Biochemist: Which surface of the target does this nanobody cover? The target is a DUF2750 domain-containing protein from Pseudomonadota.

Target sequence: MSDEELLEYFMYRIVEMDEVWGLKESRQWIMRVVDGHETLPVWPYRRYADEAAVGEWENMIGVAETLDFFMHQVLHKLSAQGVLVEIMPRKAAAGCLISPQRLFNFLEGMRDSRDFVLDD

Starting nanobody: EVQLVESGGGLVQPGRSLTLSCAASGFIGIFSPVGWYRQAPGKQRELVAAIAFDKTNYIDSVRGRFTISRDNAKNSIYLQMNSLRPEDTALYYCAREKVDLVSDSRTYYWGQGTQVTVSS

Predicted starting complex, target first:
């Protein structure tokens, strides 16, 4: 599954579910370093976050935010801190890395197109 | 990697219609811009129409005459060309923009082109 496929799946699911899942330790979002970048891992379903909670994340707790909070609060904060989003890391594979600004722009583009009539 | 193959070009009289097809050999998500470009002899290649997030954009000279569309089930992008004019004579290319998810770098993948000739 390519990075584009993984990202598209994630985006459709969080828009459908109005939930974005992460992992927390002691009320703080779990972050990690991938390829020299600080990242925030996210999942579209609780089950995926729970399945990723192994090894160093074994005692971490899945927590969800609404899509609007994720877009307007979380992504904004990550952008200011220079932190990337890591889409759907799995037990055997790292997730897709994306900048918070690019993810915001894609989600805005996706939400607007759901309202358009395609006759322009 | 994704391969793009154009078809549907030909010789037609002014005022007639043609449909160009662009078959992709791999996944093209809705956020990956795909477009039709054309190059007339002695001219630079120019954008004709583009689609992303089911939103379309056209250059003024074809707006209202040409329609870009996509069929995700067939991994295909189409250009319906109506009311063709001699000025539309060109080699037509399908192109995909590959957006770097971490940086703002962009690259394009091109097909081989299909010739459209509008002549009496």
């Amino acid at each position: 599954m390519s990075d584009e496929e993984l990202l598209e799946y994630f985006m459709y699911r969080i828009v459908e579910m109005d939930e974005v899942w992460g992992l927390k330790e002691s009320r703080q979002w779990i972050m990690r370093v991938v390829d020299g970048h600080e990242t925030l891992p996210v999942w579209p379903y609780r089950r995926y976050a729970d399945e990723a909670a192994v090894g160093e994340w074994e005692n971490m707790i899945g927590v969800a935010e609404t899509l609007d909070f994720f877009m307007h609060q979380v992504l904004h904060k990550l952008s200011a801190q220079g932190v990337l989003v890591e889409i759907m890391p799995r037990k055997a594979a790292a997730g897709c890395l994306i900048s918070p600004q690019r993810l915001f722009n894609f989600l805005e583009g996706m939400r607007d197109s759901r309202d358009f009539v395609l006759d322009d | 990697e994704v391969q793009l193959v154009e078809s549907g070009g030909g010789l037609v009289q002014p005022g007639r219609s043609l449909t160009l097809s662009c078959a992709a050999s791999g996944f093209i998500g809705i956020f990956s811009p795909v477009g039709w470009y054309r190059q007339a002899p002695g001219k630079q290649r120019e954008l004709v129409a583009a689609i992303a997030f089911d939103k379309t954009n056209y250059i003024d000279s074809v707006r209202g005459r040409f329609t870009i569309s996509r069929d995700n089930a067939k991994n295909s992008i189409y250009l319906q060309m109506n009311s063709l004019r001699p000025e539309d004579t060109a080699l037509y290319y399908c192109a995909r923009e590959k957006v770097d998810l971490v940086s703002d770098s962009r690259t394009y993948y091109w097909g081989q082109g299909t010739q459209v000739t509008v002549s009496s």

Structural biologist: It covers a largely hydrophobic patch across two helices, with neighbouring strands and a loop. Target L7, F106 and M110 lie between acidic E4 and E8 and basic R102. Numbering runs sequentially along each chain, without an antibody scheme. All structures and binding changes here are computed, not measured.

Biochemist: Which way does binding move with the nanobody mutations R96K+R106L?

Structural biologist: Neither way, in the prediction, so the start remains the running best. In CDR3, K96 keeps the salt bridge to target E4. L106 removes a positive charge near target R102 and rests against D119, with no evident net benefit.

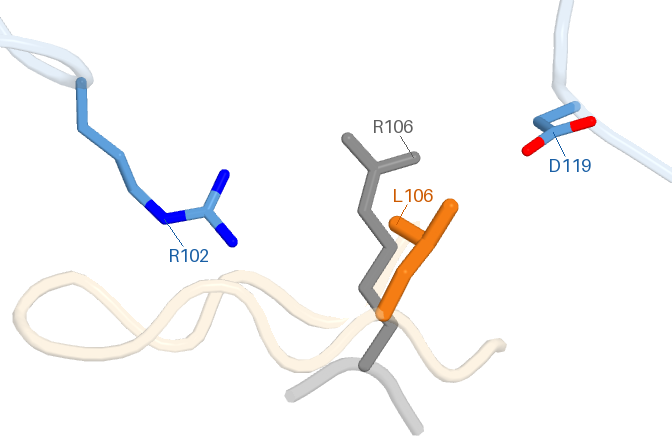
R106L near target R102 and D119, with the old side chain gray, the new one orange and target residues blue. Here and below, any dashes link polar atoms that lie close in one sampled model; only those that persist from model to model count as bonds in the text.

Biochemist: Is the L101S+R106S candidate a poorer binder than the running best?

Structural biologist: Yes, it is predicted to be poorer. Binder L101 sits against target L7, I98 and F106, with a backbone hydrogen bond to S99. Serine would plausibly lose that hydrophobic fit, but this candidate cannot be placed reliably, and neither mutation is isolated.

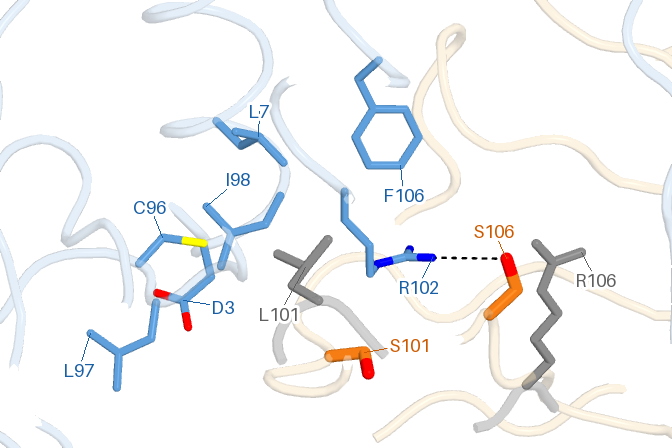
L101S+R106S with target L7, I98, R102 and F106.

Biochemist: Does V102I+R106E leave binding intact?

Structural biologist: Yes, and predicted binding improves, so both mutations carry forward. Binder I102 covers target L84 and L97 as valine does, with an extra carbon. E106 only grazes target R102 but removes the like-charge pairing. Either change could help.

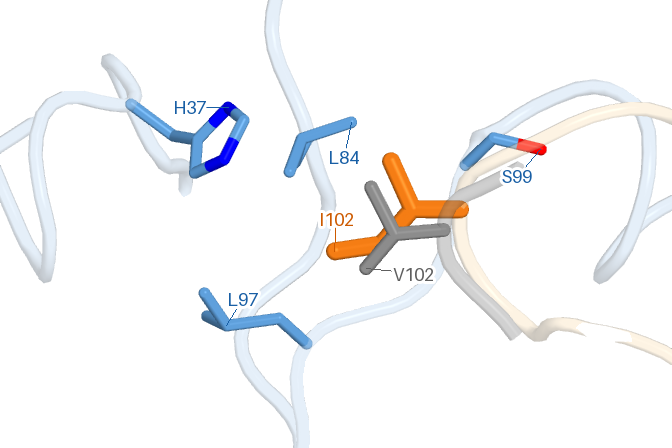
V102I beside target H37, L84, L97 and S99.

Biochemist: In which direction does F53L+D104M shift binding?

Structural biologist: Downward: modelled binding deteriorates. In CDR2, F53 lies against target F106, G109 and M110, and leucine loses the F106 contact. Binder M104 adds contacts with target Q101 and R102, which may not make up for the missing ring.

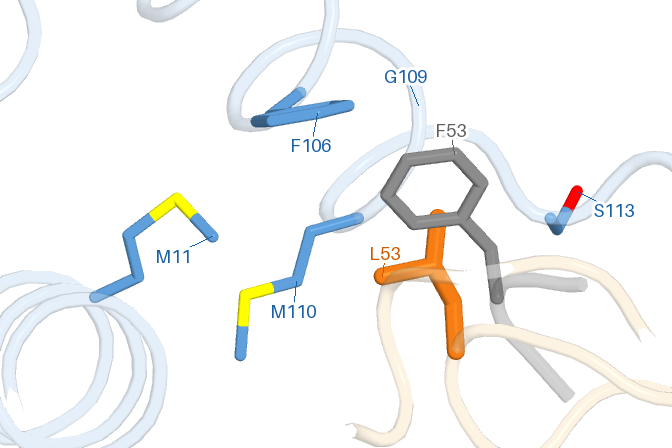
F53L facing target F106, G109 and M110.

Biochemist: Does Y108M make a poorer binder than the running best?

Structural biologist: No, it is predicted to bind far better and becomes the running best. Neither side chain at this CDR3 position touches the target consistently. Elsewhere, binder G29 gains a backbone hydrogen bond to target E4, and binder E106 a salt bridge to target R102. The effect may be indirect, perhaps through loop positioning.

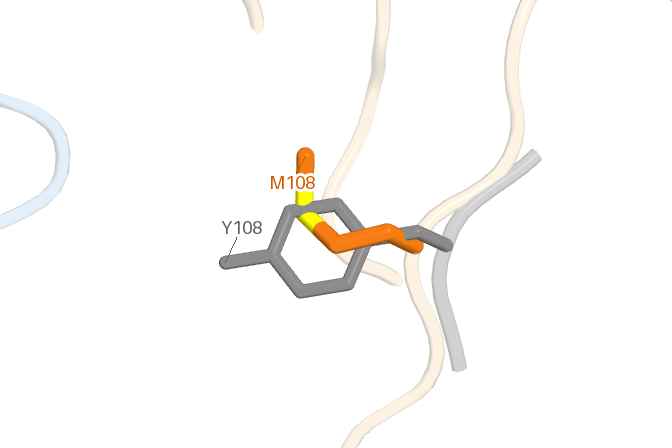
Y108M, with no target residue close enough to draw.

Biochemist: Does binding survive S103D+M108Y?

Structural biologist: No, it is severely impaired in the model. Binder 103 loses its backbone hydrogen bond to target R102, and the bonds made by binder G29, S105 and E106 also go. The restored tyrosine reaches target D119 and D120, so new contacts alone do not signal a better design.

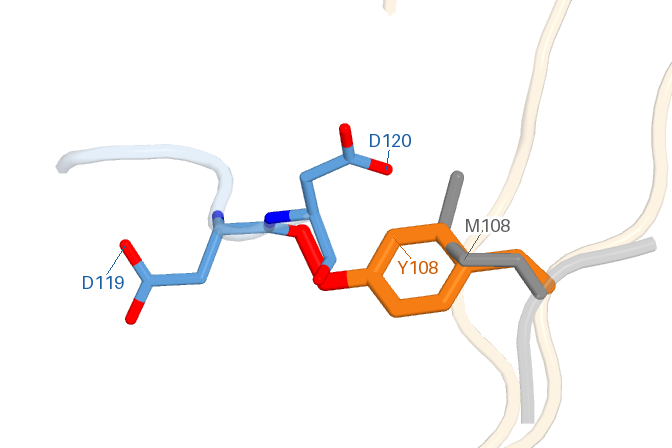
M108Y with target D119 and D120.

Biochemist: Where does F53R+E97D take binding?

Structural biologist: Sharply downward, by prediction, with no trustworthy bound arrangement. Binder E97 has no regular target contact to lose, while arginine at 53 would bring charge against target F106 and M110. That makes F53R the likelier cause, though this is an inference.

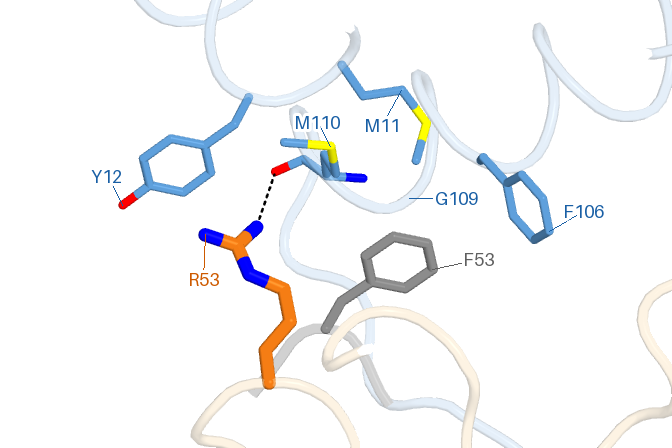
F53R near target M11, F106, G109 and M110.

Biochemist: Is I102Q a weaker binder than the running best?

Structural biologist: Yes, it is expected to be weaker. Glutamine still reaches target L84 and L97, but a polar amide probably suits those leucines less well than isoleucine does. Binder G29 also loses its bond to target E4, although some packing appears elsewhere.

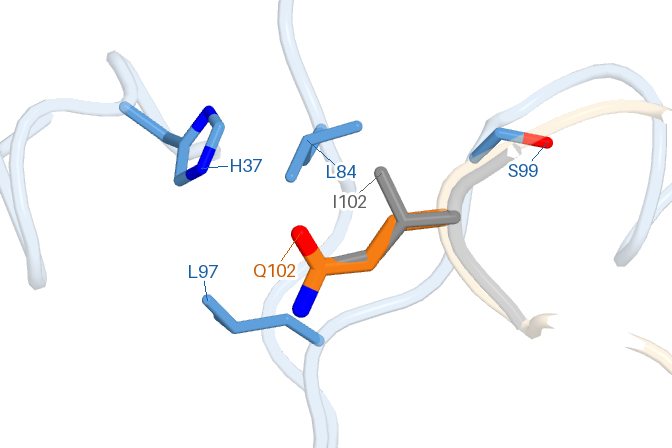
I102Q beside target H37, L84, L97 and S99.

Biochemist: Is binding preserved with F53W+I102W?

Structural biologist: No, computed binding is greatly impaired. Both binder positions already meet hydrophobic surfaces, and tryptophan may be too bulky at either. The candidate's placement is too uncertain to tell which.

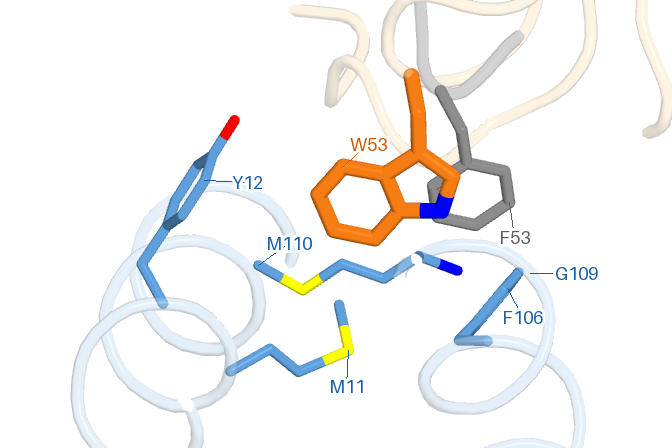
F53W near target M11, Y12, F106 and M110.

Biochemist: Does binding go up or down with F27G+F53M?

Structural biologist: Far down, in the prediction. In CDR1, glycine gives up the contacts of F27 with target E4, E5 and E8, and nearby binder G29 and I30 lose their backbone hydrogen bonds, perhaps because the loop loosens. Binder M53 keeps target F106 and M110 but loses G109.

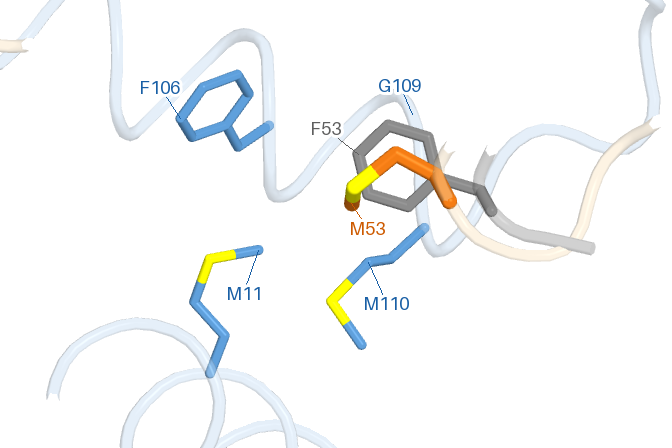
F53M facing target M11, F106, G109 and M110.

Biochemist: Does F27K+F31Y bind more poorly than the running best?

Structural biologist: Yes, according to the model. Binder K27 only brushes target E4, despite their opposite charges. Binder Y31 retains target L7, E8 and F106 but loses E4, as does binder R96. This acidic stretch seems to need close packing, which a positive charge may not replace.

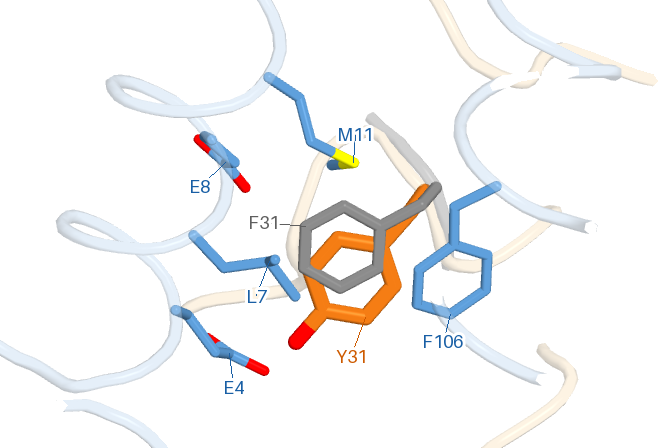
F31Y among target E4, L7, E8 and F106.

Biochemist: Does A52F+N57K leave binding intact?

Structural biologist: No, predicted binding suffers badly. Neither CDR2 position makes a lasting target contact before or after, so direct contacts do not explain it. Binder G29 loses its bond to target E4 and binder I30 leaves target M110, which suggests a shifted fit.

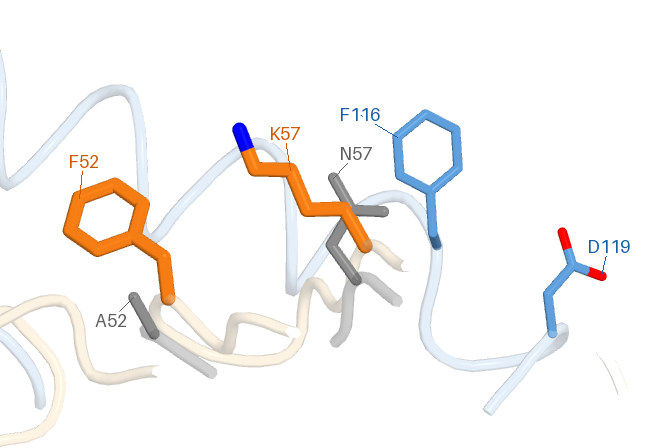
A52F+N57K with target F116 and D119.

Biochemist: What is the direction of any change with K55R+V99P?

Structural biologist: Upward: modelled binding improves, and this becomes the running best. Binder R55 keeps lysine's contact with target F116 and adds packing and a hydrogen bond to the backbone of G109. Binder P99 keeps valine's contact with target F106, drops R102 and may stiffen CDR3. Neither mutation can be credited alone.

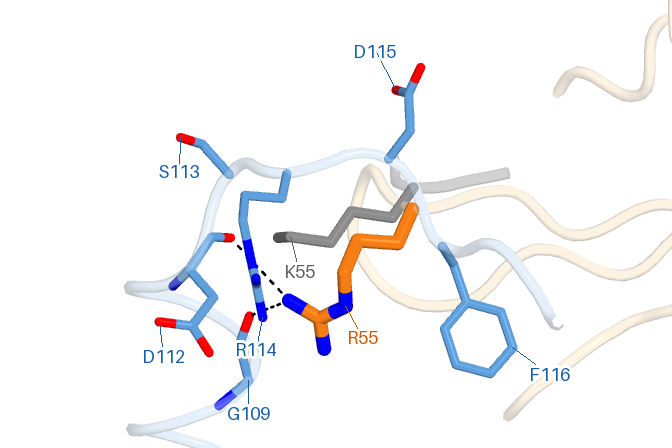
K55R near target G109, D112, S113 and F116.

Biochemist: Is R55K+D104P a poorer binder than that?

Structural biologist: Yes, poorer by prediction. Binder K55 trades target G109 and F116 for D112. Binder P104 leans on target R102, but binder S103 loses its backbone bond there, and binder P99 leaves target F106. Proline at 104 may distort the loop.

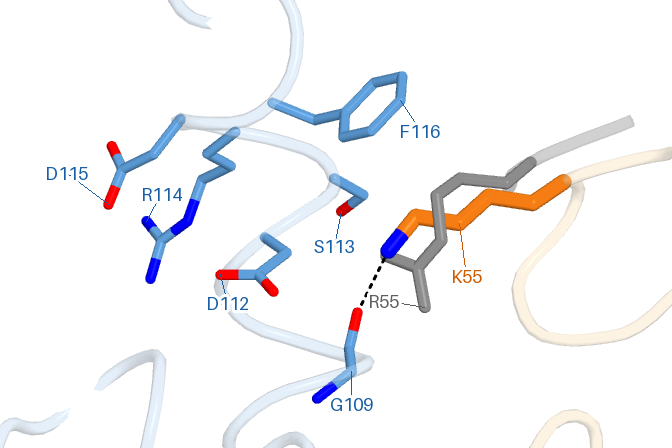
R55K with target G109, D112 and F116.

Biochemist: Does binding hold up under S32D+R55K?

Structural biologist: No, it is predicted to fall steeply. Binder S32 lies just within reach of target E4, whereas aspartate makes no stable contact and may be repelled. Binder K55 touches target S113 and F116 without the G109 bond, and binder G29 and I30 lose contacts too.

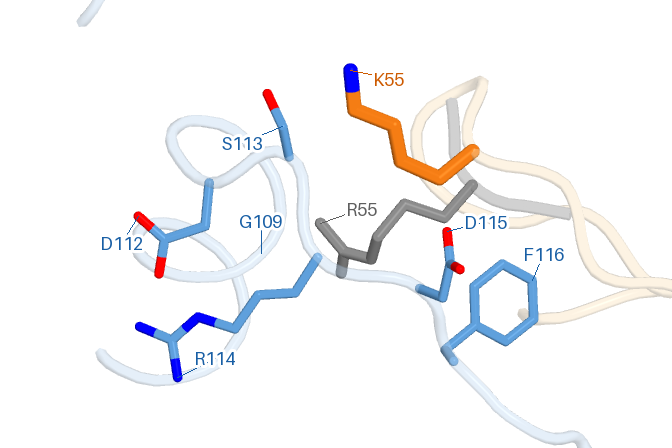
R55K with target G109, S113 and F116.

Biochemist: Which way does F31S move binding?

Structural biologist: Strongly downward, in the model. Binder F31 spans both target helices, touching E4, L7, E8 and F106, while serine retains only F106. As a lone mutation, this is good evidence that the large ring anchors CDR1.

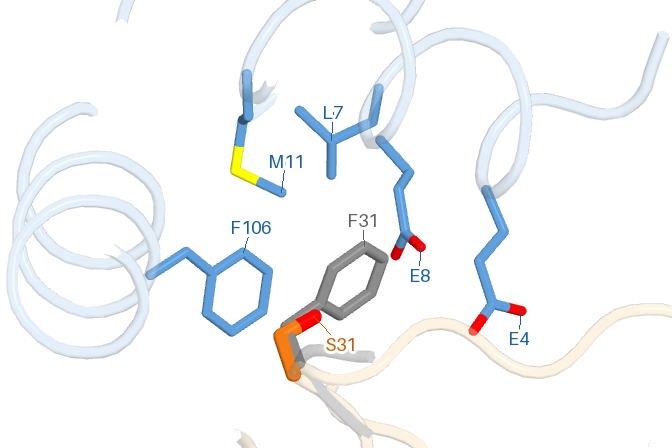
F31S among target E4, L7, E8 and F106.

Biochemist: Is R55A a poorer binder than the running best?

Structural biologist: No, it is predicted to be about equivalent, and R55 stays. Alanine gives up target G109 and F116 and merely skims S113. Arginine's contacts therefore look dispensable, which suggests that the accompanying mutations matter more in the earlier lysine and arginine swaps.

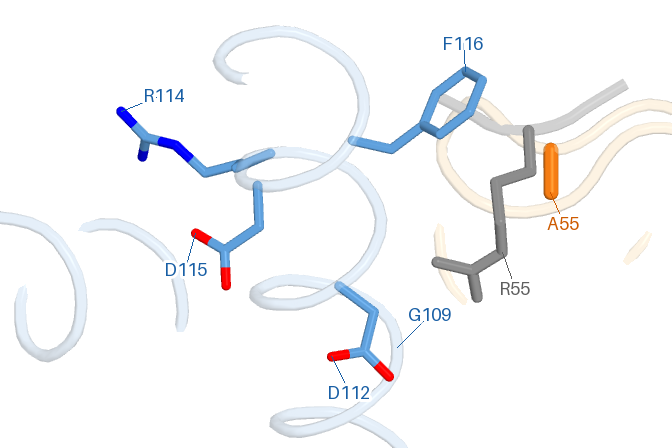
R55A near target G109, D112 and F116.

Biochemist: Does F53Q+E106Y leave binding intact?

Structural biologist: No, computed binding is much worse. Binder Q53 keeps target M110 but loses F106 and G109. Binder Y106 forfeits the salt bridge to target R102 and finds no steady partner. Either loss could contribute.

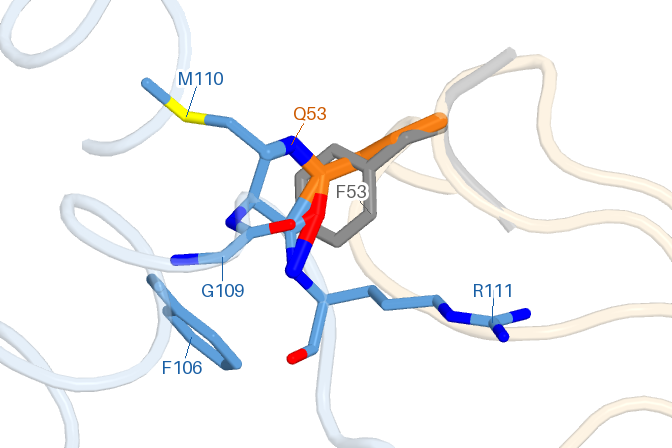
F53Q with target F106, G109 and M110, the old binder laid onto the new pose.

Biochemist: Which design ranks highest overall?

Structural biologist: The one carrying K55R+V99P+V102I+R106E+Y108M. It is predicted to bind far better than the start, with a confidently modelled interface.

Final nanobody: EVQLVESGGGLVQPGRSLTLSCAASGFIGIFSPVGWYRQAPGKQRELVAAIAFDRTNYIDSVRGRFTISRDNAKNSIYLQMNSLRPEDTALYYCAREKPDLISDSETMYWGQGTQVTVSS

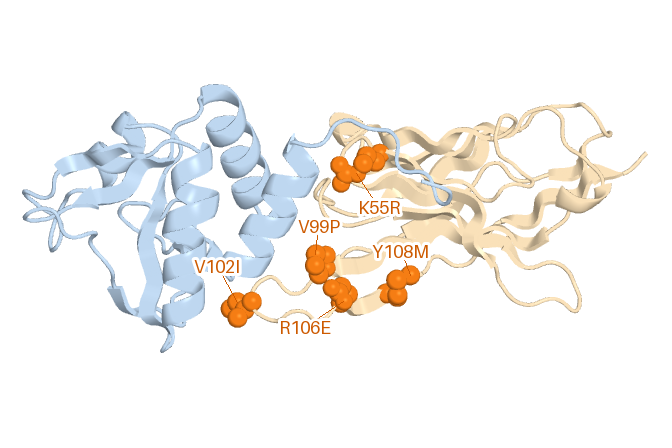
The whole final complex, with the target pale blue, the binder pale orange and side chains that differ from the start as orange spheres.

Biochemist: What does this target want from a binder?

Structural biologist: The predictions favor hydrophobic packing from all three loops. Phenylalanine at binder 31, bridging target L7 and F106, has the clearest support. Paired mutations also point to keeping binder F27 along the acidic helix, F53 against target F106 and M110, and L101 against target L7, I98 and F106. Binder 102 suits a branched hydrophobic side chain such as isoleucine, facing target L84 and L97.

Around that core, they favor methionine over tyrosine at binder 108, although it makes no steady contact. The best design meets target R102 with glutamate at binder 106 and backbone hydrogen bonds from CDR3. It also carries proline at binder 99, while 55 accepts arginine or alanine.

They disfavor small or polar replacements at the hydrophobic anchors. More tentatively, since the evidence comes from pairs, they also disfavor tryptophan at binder 53 and 102, aspartate at 32 or 103, proline at 104, and A52F+N57K.